# Nanobody substitutions against 7,8-dihydroneopterin aldolase

The binder covers a largely helical surface of 7,8-dihydroneopterin aldolase from Colwelliaceae. Nonpolar side chains lie among acidic and other polar ones, and the patch extends into an adjoining loop.

Target sequence: MSSIYVEELEIYAILGITEEERKNKQKLIIDYWIDADIGRAMLSDDIDDCVNYRTINKKILEVVLNSSYKTIERLLGVLLDLIISFDGVLHVKLKVAKPGALRYTKNVSITAERSA

Starting nanobody sequence: QVQLQESGGGLVQAGGSLRLSCAASGSILSFGNVGWYRQAPGKEREFVAGIVGYGSTKYADSVKGRFTISRDNAKNTVYLQMNSLKPEDTAVYYCAVLKLTATPSQLSDESKVKYWGQGTQVTVSS

A model of the two together, with the target as the first chain:
């Protein structure tokens, strides 16, 4: 069992329901934690036996950049489904933050988890 | 576990059209690598069409120009539009989701399939 933490992925995406939100990308900050089974990778020098966090991150970018979801909750659900679909991923925790969404705060975030 | 459900099969006259649909629990069909496969009686299952990412498609030579695979991300659904149908197209058609690491060249490789659908019968009468 190993954990991979990807800290503060900054990305601009279409999210929300207002006319401005449908037209203009907004900054999101995404953190995710992946628990992975590395047993086979520790026994073989086969790259296909490893959880490839670069590939996972690339797919997250691709999905978010091509998305136009109306709610953070929907985006969270899609990203959880995406990450858990990689072979070797046992658990994912995902946090999506909207900087400046409330006065006098750094950000507002929603966190969700999923096990395989 | 992802559950895939095909629909839209049936009986159609040669030269006709059908549109198959693949629906899934969750969101996998919005971002996943998806293939359509078919198996005629007494034959091995074969690749028909596939889609990777947001636009990369591949077709078996026997269906090029007649079949079109497409994705509706809002509905989490993948379609196979089948035009100019021939009796040789008669088979059980399966929707499949491949590993997220699959490339366009690997769409025809069944060893890369992670989830199979239940299948839907297509029968083309002469």
């Amino acid at each position: 069992m190993s954990s991979i933490y990807v800290e503060e992925l900054e990305i601009y995406a279409i999210l929300g329901i207002t006319e401005e939100e449908r037209k203009n990308k907004q900054k999101l900050i995404i953190d995710y934690w992946i628990d992975a089974d590395i047993g086979r990778a520790m026994l073989s020098d086969d790259i296909d036996d490893c959880v490839n966090y670069r590939t996972i991150n690339k797919k997250i970018l691709e999905v978010v950049l091509n998305s136009s979801y109306k709610t953070i909750e929907r985006l969270l659900g899609v990203l959880l489904d995406l990450i858990i679909s990689f072979d070797g991923v046992l658990h994912v925790k995902l946090k999506v933050a909207k900087p400046g969404a409330l006065r006098y705060t750094k950000n507002v975030s929603i966190t969700a988890e999923r096990s395989a | 576990q992802v559950q895939l459900q095909e629909s839209g099969g049936g009986l159609v006259q040669a030269g006709g059209s059908l549109r198959l649909s693949c629906a899934a629990s969750g969101s996998i069909l919005s971002f996943g690598n998806v293939g359509w496969y078919r198996q005629a009686p007494g034959k091995e299952r074969e690749f028909v069409a596939g889609i990777v990412g947001y636009g990369s498609t591949k077709y078996a030579d026997s269906v090029k120009g007649r079949f079109t695979i497409s994705r509706d991300n809002a509905k989490n659904t993948v379609y196979l539009q089948m035009n100019s149908l021939k009796p040789e197209d008669t088979a059980v058609y399966y929707c499949a989701v491949l590993k997220l690491t699959a490339t366009p060249s690997q769409l025809s490789d069944e060893s890369k399939v992670k989830y199979w659908g239940q299948g839907t019968q297509v029968t083309v009468s002469s």

Numbering runs sequentially along each chain and follows no antibody scheme. All structures and changes in binding are computed predictions, unconfirmed by measurement.

The nanobody's three binding loops all take part at the start. In CDR1, S27 and F31 meet target V63, V78, D81 and L82. In CDR2, Y54 lies against target E62, V63 and N66. In CDR3, K99, L100, T101 and K114 cover target L82, S85, F86 and D87. Every substitution is in the binder, and each variant is compared with its parent, the best design so far.

## L98I/D109S

What follows from reshaping a leucine and removing a negative charge in CDR3?

Prediction: By the model, the variant is about as likely to bind as its parent. Neither position touches the target steadily, before or after, which may explain the tolerance. Binder L100 loses its packing against target S85. The starting design remains the parent.

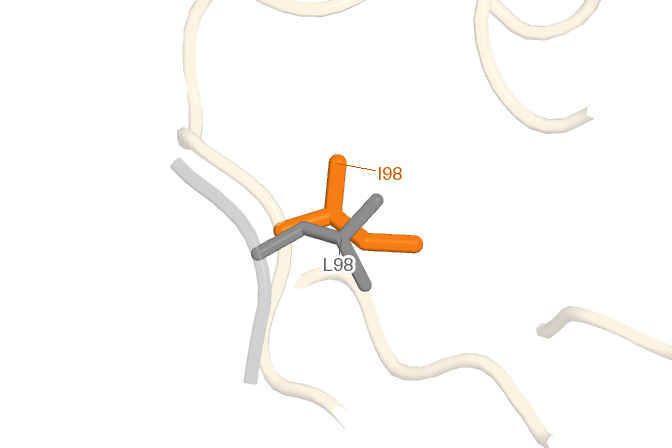
L98I, with no target residue near enough to draw; close-ups show old side chains in gray, new ones in orange and target residues in blue. Here and below, any dashes link polar atoms that lie close in one sampled model; the discussion ignores those that don't recur across predictions.

## S27G/Y54I

How does the design fare with glycine in CDR1 and isoleucine in CDR2?

Prediction: Binding becomes far less likely, and the model finds no reliable pose. Glycine removes the side chain that hydrogen-bonds to target D81 and rests on V78. Isoleucine replaces the ring lying across target E62, V63 and N66. Either change could contribute, and neither is kept.

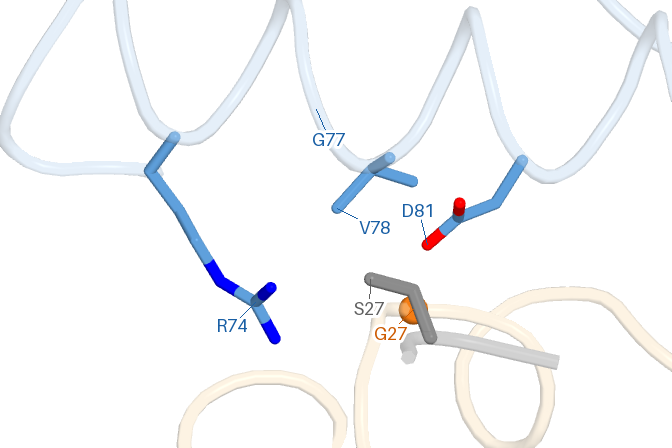
S27G beside target R74, G77, V78 and D81.

## F31Y/T101D

What if F31 gains a hydroxyl while T101 becomes acidic?

Prediction: The model rates this variant less likely to bind and cannot place it with confidence. In the parent, F31 packs against target V63, D81 and L82, and T101 against target F86. Burying a hydroxyl or a charge against nonpolar side chains may be costly, but the two effects are not separated.

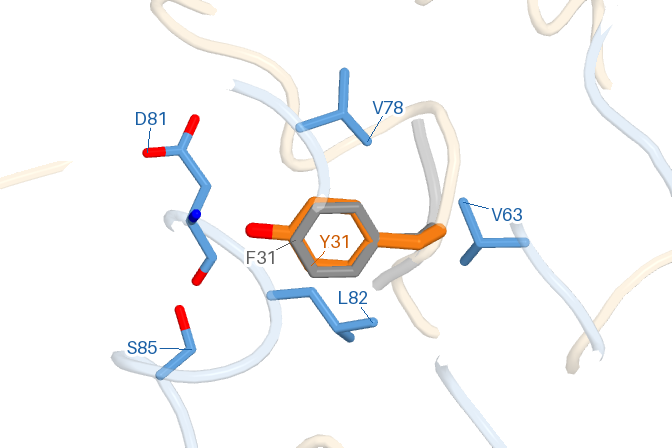
F31Y with target V63, V78, D81, L82 and S85.

## F31S/Y54H

What happens with serine and histidine in place of two large aromatic residues?

Prediction: The modelled likelihood of binding falls sharply, leaving no dependable pose. Serine offers little to cover target V63 and L82, and histidine presents a smaller, more polar ring to target E62, V63 and N66. Lost packing is a plausible cause, and the parent stays.

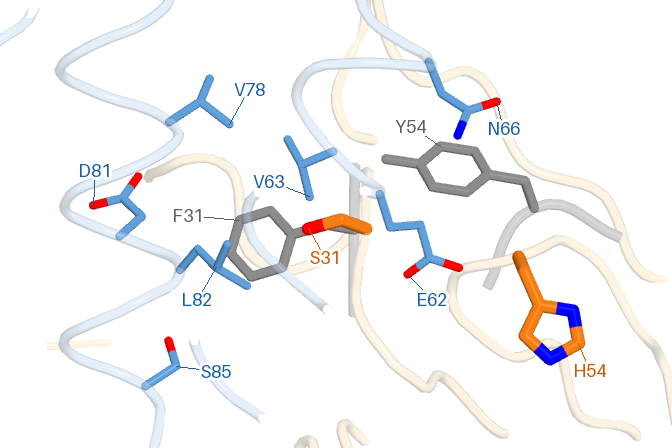
F31S/Y54H laid onto the parent's pose, with target E62, V63, N66, V78, D81, L82 and S85.

## F31L/L100F

How does exchanging phenylalanine and leucine between CDR1 and CDR3 affect the design?

Prediction: The variant is far less likely to bind, by the model, and its placement is uncertain. Both original residues touch target L82, with L100 also meeting target S85 and F86. Since both replacements are hydrophobic, the result suggests that shape matters at one or both positions.

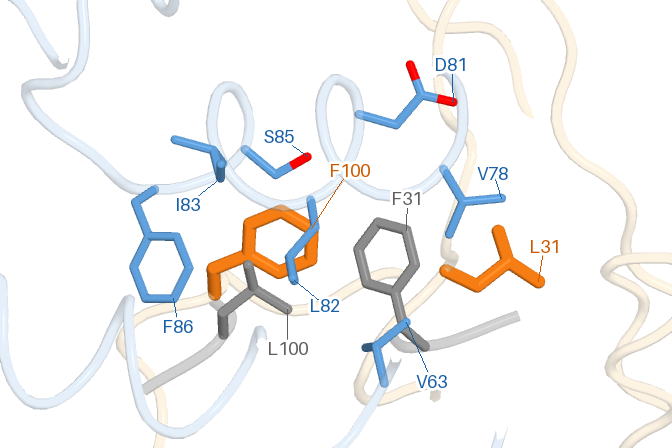
F31L/L100F laid onto the parent's pose, with target V63, V78, D81, L82, I83, S85 and F86.

## L100F/K114E

What does phenylalanine at 100 do alongside a charge reversal at 114?

Prediction: Here the model makes binding much less likely, with no trustworthy pose. K114 in the parent forms a salt bridge with target D87 and a hydrogen bond to the backbone of target S85. Glutamate could supply neither and might repel the aspartate. L100F may also contribute, though it is never tested alone.

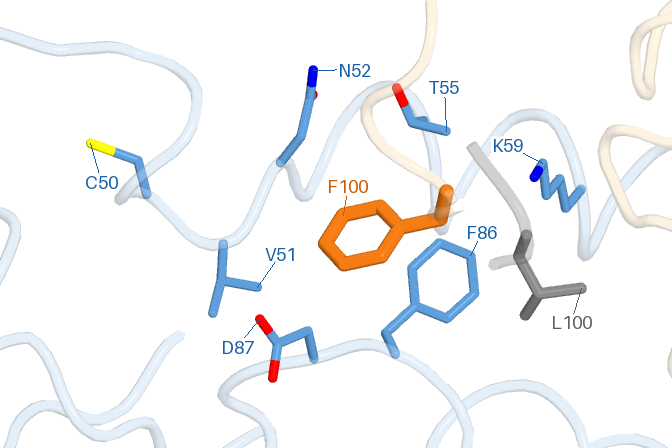
L100F with target C50, V51, N52, T55, K59, F86 and D87.

## L100W/T101Y

What comes of two neighbouring aromatic residues in CDR3?

Prediction: The chance of binding drops steeply in the model, which settles on no convincing pose. The original leucine and threonine both pack against target F86, and two large rings may crowd that spot. Every variant with a ring at 100 fares badly, although each carries a second substitution.

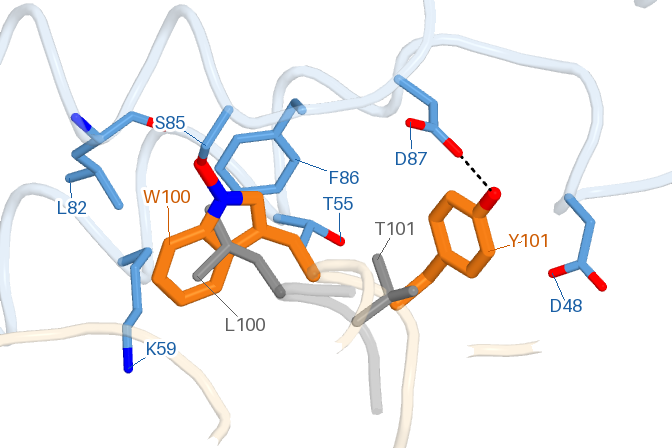
L100W/T101Y with target D48, T55, K59, L82, S85, F86 and D87.

## L98V/E110R

How does the model respond to a shorter side chain at 98 and a reversed charge at 110?

Prediction: Binding is about as likely as before. Old and new residues at these CDR3 positions make no lasting target contact, so arginine finds no steady partner on the acidic surface. Binder L100 stops packing against target L82. The starting design is still the parent.

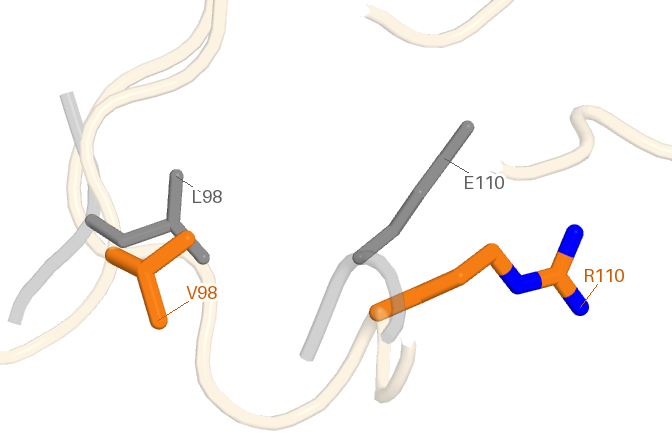
L98V/E110R, with no target residue close enough to be drawn.

## K99R/L100M

What is the effect of arginine and methionine side by side in CDR3?

Prediction: This variant is more likely to bind, by the model, and becomes the parent. R99 preserves the salt bridge with target D87. M100 keeps leucine's packing on target S85 and F86 but trades target L82 for K59. Flexible, unbranched methionine may fit more easily, though the gain belongs to the pair.

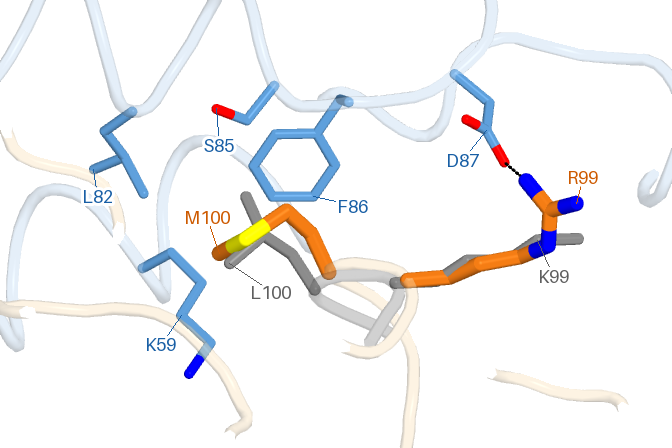
K99R/L100M with target K59, L82, S85, F86 and D87.

## S27G/T101S

What happens when positions 27 and 101 are both trimmed?

Prediction: The model judges binding less likely. In this parent, S27 hydrogen-bonds to target R74 and D81 and packs against V78 and D81. Glycine retains only the backbone hydrogen bond to target D81. S101, lacking threonine's methyl group, only grazes target F86. Thinner contact at both sites may explain the decline, and the pair is dropped.

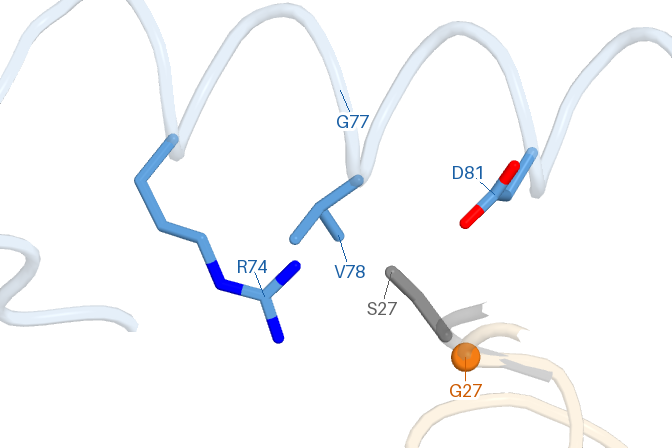
S27G near target R74, G77, V78 and D81.

## Y54L/T101E

How do leucine in CDR2 and glutamate in CDR3 compare with the parent's residues?

Prediction: The modelled chance of binding is essentially unchanged, so the parent stays. L54 still packs against target E62 and N66 but loses V63, suggesting that a ring is not essential. E101 keeps contact with target F86 while bringing a like charge near D87. An acid at 101 can therefore be tolerated, at least in this combination.

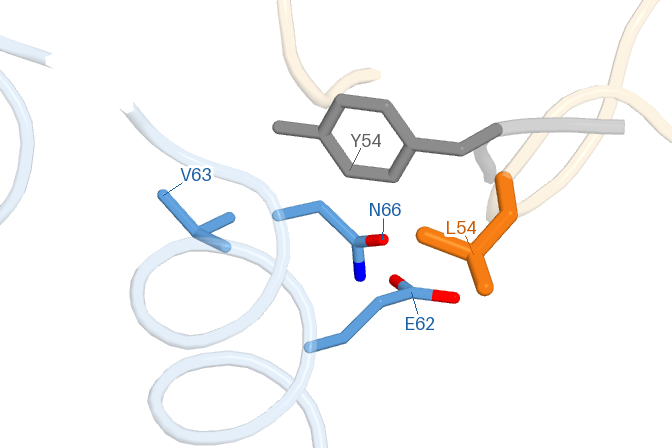
Y54L with target E62, V63 and N66.

## S30I/G53A

What does added nonpolar bulk in CDR1 and CDR2 do?

Prediction: Binding becomes more likely in the model, and both substitutions are carried forward. S30 has no steady target contact, whereas I30 brushes target Y69, R74 and V78. A53, like the glycine, only skims target K59 and E62, and binder M100 loses its packing on target K59. These light contacts do not clearly explain the gain.

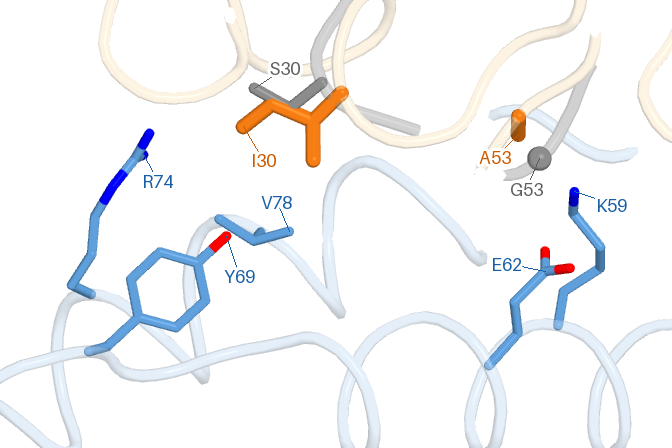
S30I/G53A with target K59, E62, Y69, R74 and V78.

## S27T/R99K

What changes with threonine at 27 and a return to lysine at 99?

Prediction: By the model, the variant is neither more nor less likely to bind. T27 keeps both hydrogen bonds to target D81 and the packing on V78, but no longer packs on D81. K99 makes only faint contact with target D87 in place of a salt bridge, while binder F31 picks up target V63. These shifts may offset one another. The parent is retained.

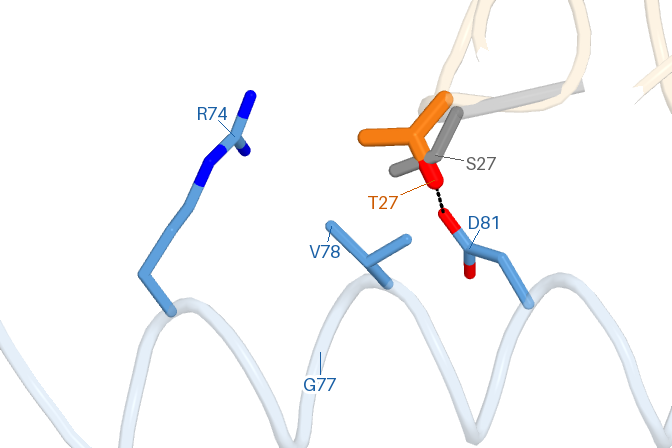
S27T with target R74, G77, V78 and D81.

## S27A/Y54W

How does removing the hydroxyl at 27 combine with enlarging the ring at 54?

Prediction: The model finds binding about equally likely, and the parent stands. A27 loses the side-chain hydrogen bond to target D81 but keeps the backbone bond and the packing on V78 and D81, so the hydroxyl appears dispensable. W54 covers the same target residues as tyrosine. Binder F31 gains target V63 and loses its backbone hydrogen bond to target K59.

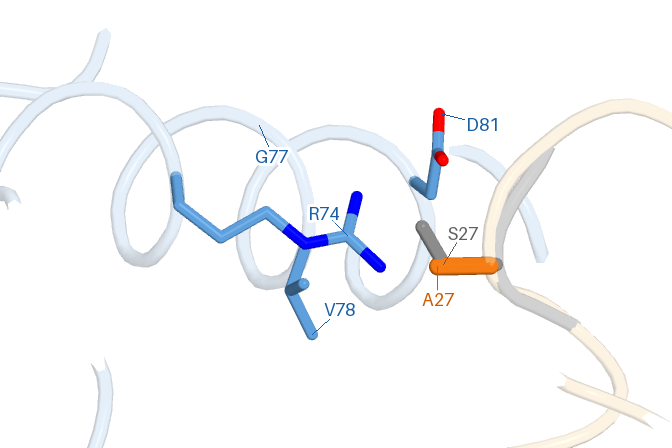
S27A beside target R74, G77, V78 and D81.

## S27D/Y54R

What results from an acid in CDR1 and a base in CDR2?

Prediction: The variant is less likely to bind, by the model, and is set aside. D27 keeps its packing and backbone bond and forms a salt bridge with target R74, but sits near the like-charged D81. R54 packs on target E62 and N66 and hydrogen-bonds to N66, while losing V63. Binder M100 regains target K59, and binder F31 loses its backbone bond to that residue. Repulsion and the cost of burying charges may outweigh the new bonds.

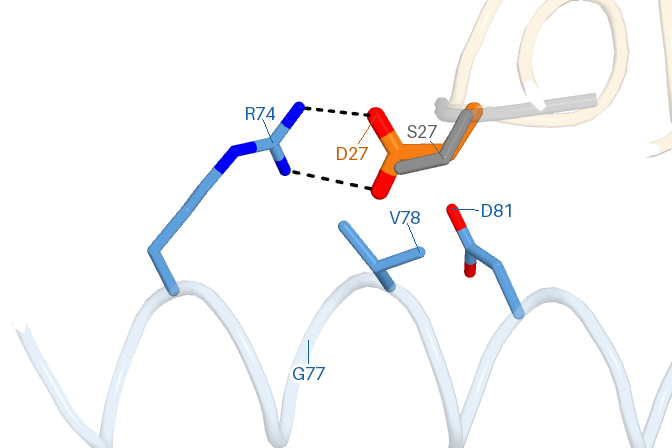
S27D with target R74, G77, V78 and D81.

## G26S/S27Y

What do serine and tyrosine bring to the start of CDR1?

Prediction: The model makes this variant more likely to bind, and it becomes the parent. S26, like glycine, only grazes target D81. Y27 gives up serine's side-chain bond to target D81 but keeps the backbone one, hydrogen-bonds to target R74, and spreads across R74, G77, V78 and D81. Target G77 has no side chain, which probably leaves room for the ring. The broader packing may drive the gain, though a contribution from S26 cannot be excluded.

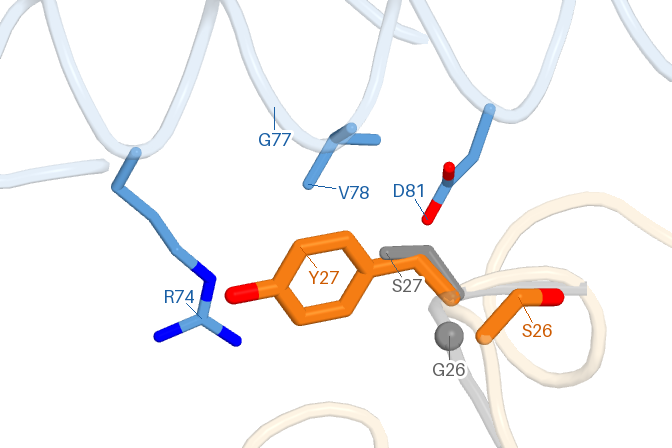
G26S/S27Y with target R74, G77, V78 and D81.

## F31Q/Y54P

How does the design respond to glutamine at 31 and proline at 54?

Prediction: Binding is far less likely in the model, and no reliable pose emerges. The parent's F31 packs against target D81 and L82, where glutamine would substitute a polar amide for the ring. Proline removes the ring covering target E62, V63 and N66 and may distort CDR2. Neither substitution is kept.

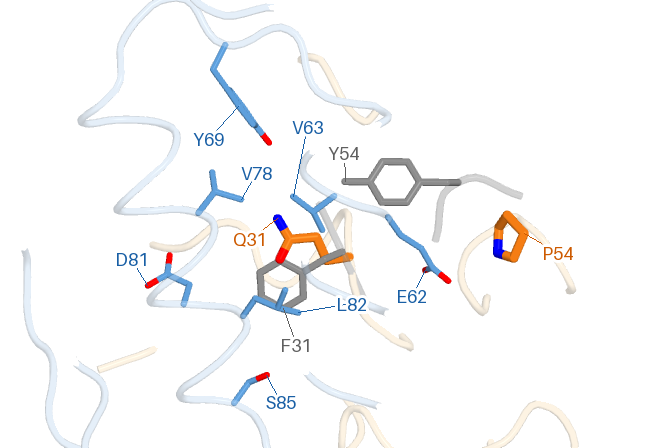
F31Q/Y54P with target E62, V63, Y69, V78, D81, L82 and S85.

## Y54G/T101F

What if CDR2 gives up a ring and CDR3 acquires one?

Prediction: The modelled likelihood of binding goes down, and the parent stays. F101 extends threonine's contact with target F86 to N52, T55, I56 and D87, but G54 has no steady target contact. The wider CDR3 packing apparently fails to make up for the loss at CDR2, though neither effect is isolated.

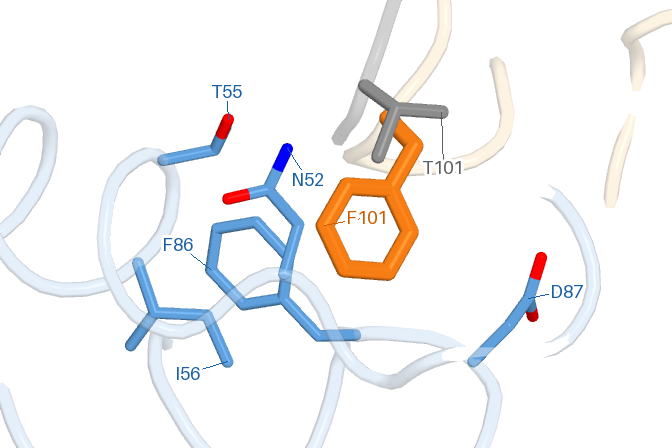
T101F with target N52, T55, I56, F86 and D87.

## The final design

The best design carries G26S/S27Y/S30I/G53A/K99R/L100M. By the model, it is far more likely to bind than the starting nanobody, and its interface is predicted with confidence.

Final nanobody sequence: QVQLQESGGGLVQAGGSLRLSCAASSYILIFGNVGWYRQAPGKEREFVAGIVAYGSTKYADSVKGRFTISRDNAKNTVYLQMNSLKPEDTAVYYCAVLRMTATPSQLSDESKVKYWGQGTQVTVSS

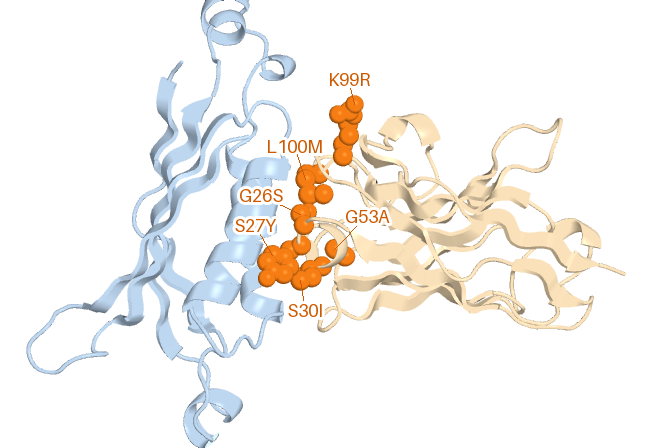
The final complex, with the target in pale blue, the binder in pale orange and side chains that differ from the start as orange spheres.

## What this target wants from a binder

In CDR1, the predictions favor tyrosine at 27, lying across target R74, G77, V78 and D81, with its backbone hydrogen-bonded to D81. They also favor keeping F31 against target D81 and L82, since every variant replacing it fares worse. In CDR2, position 54 suits a sizeable uncharged side chain against target E62 and N66: tyrosine, tryptophan or leucine.

In CDR3, the predictions favor positive residues at 99 and 114 facing target D87, methionine at 100 against target S85 and F86, and threonine at 101 against F86. Away from these main contacts, S26, I30 and A53 each come with a favorable pair, while changes at 98, 109 and 110 make little difference.

The predictions argue against glycine or aspartate at 27, rings at 100, an acid at 114, and glycine, proline, isoleucine, histidine or arginine at 54. All of these are tested in pairs, so the preference at any single position remains an inference.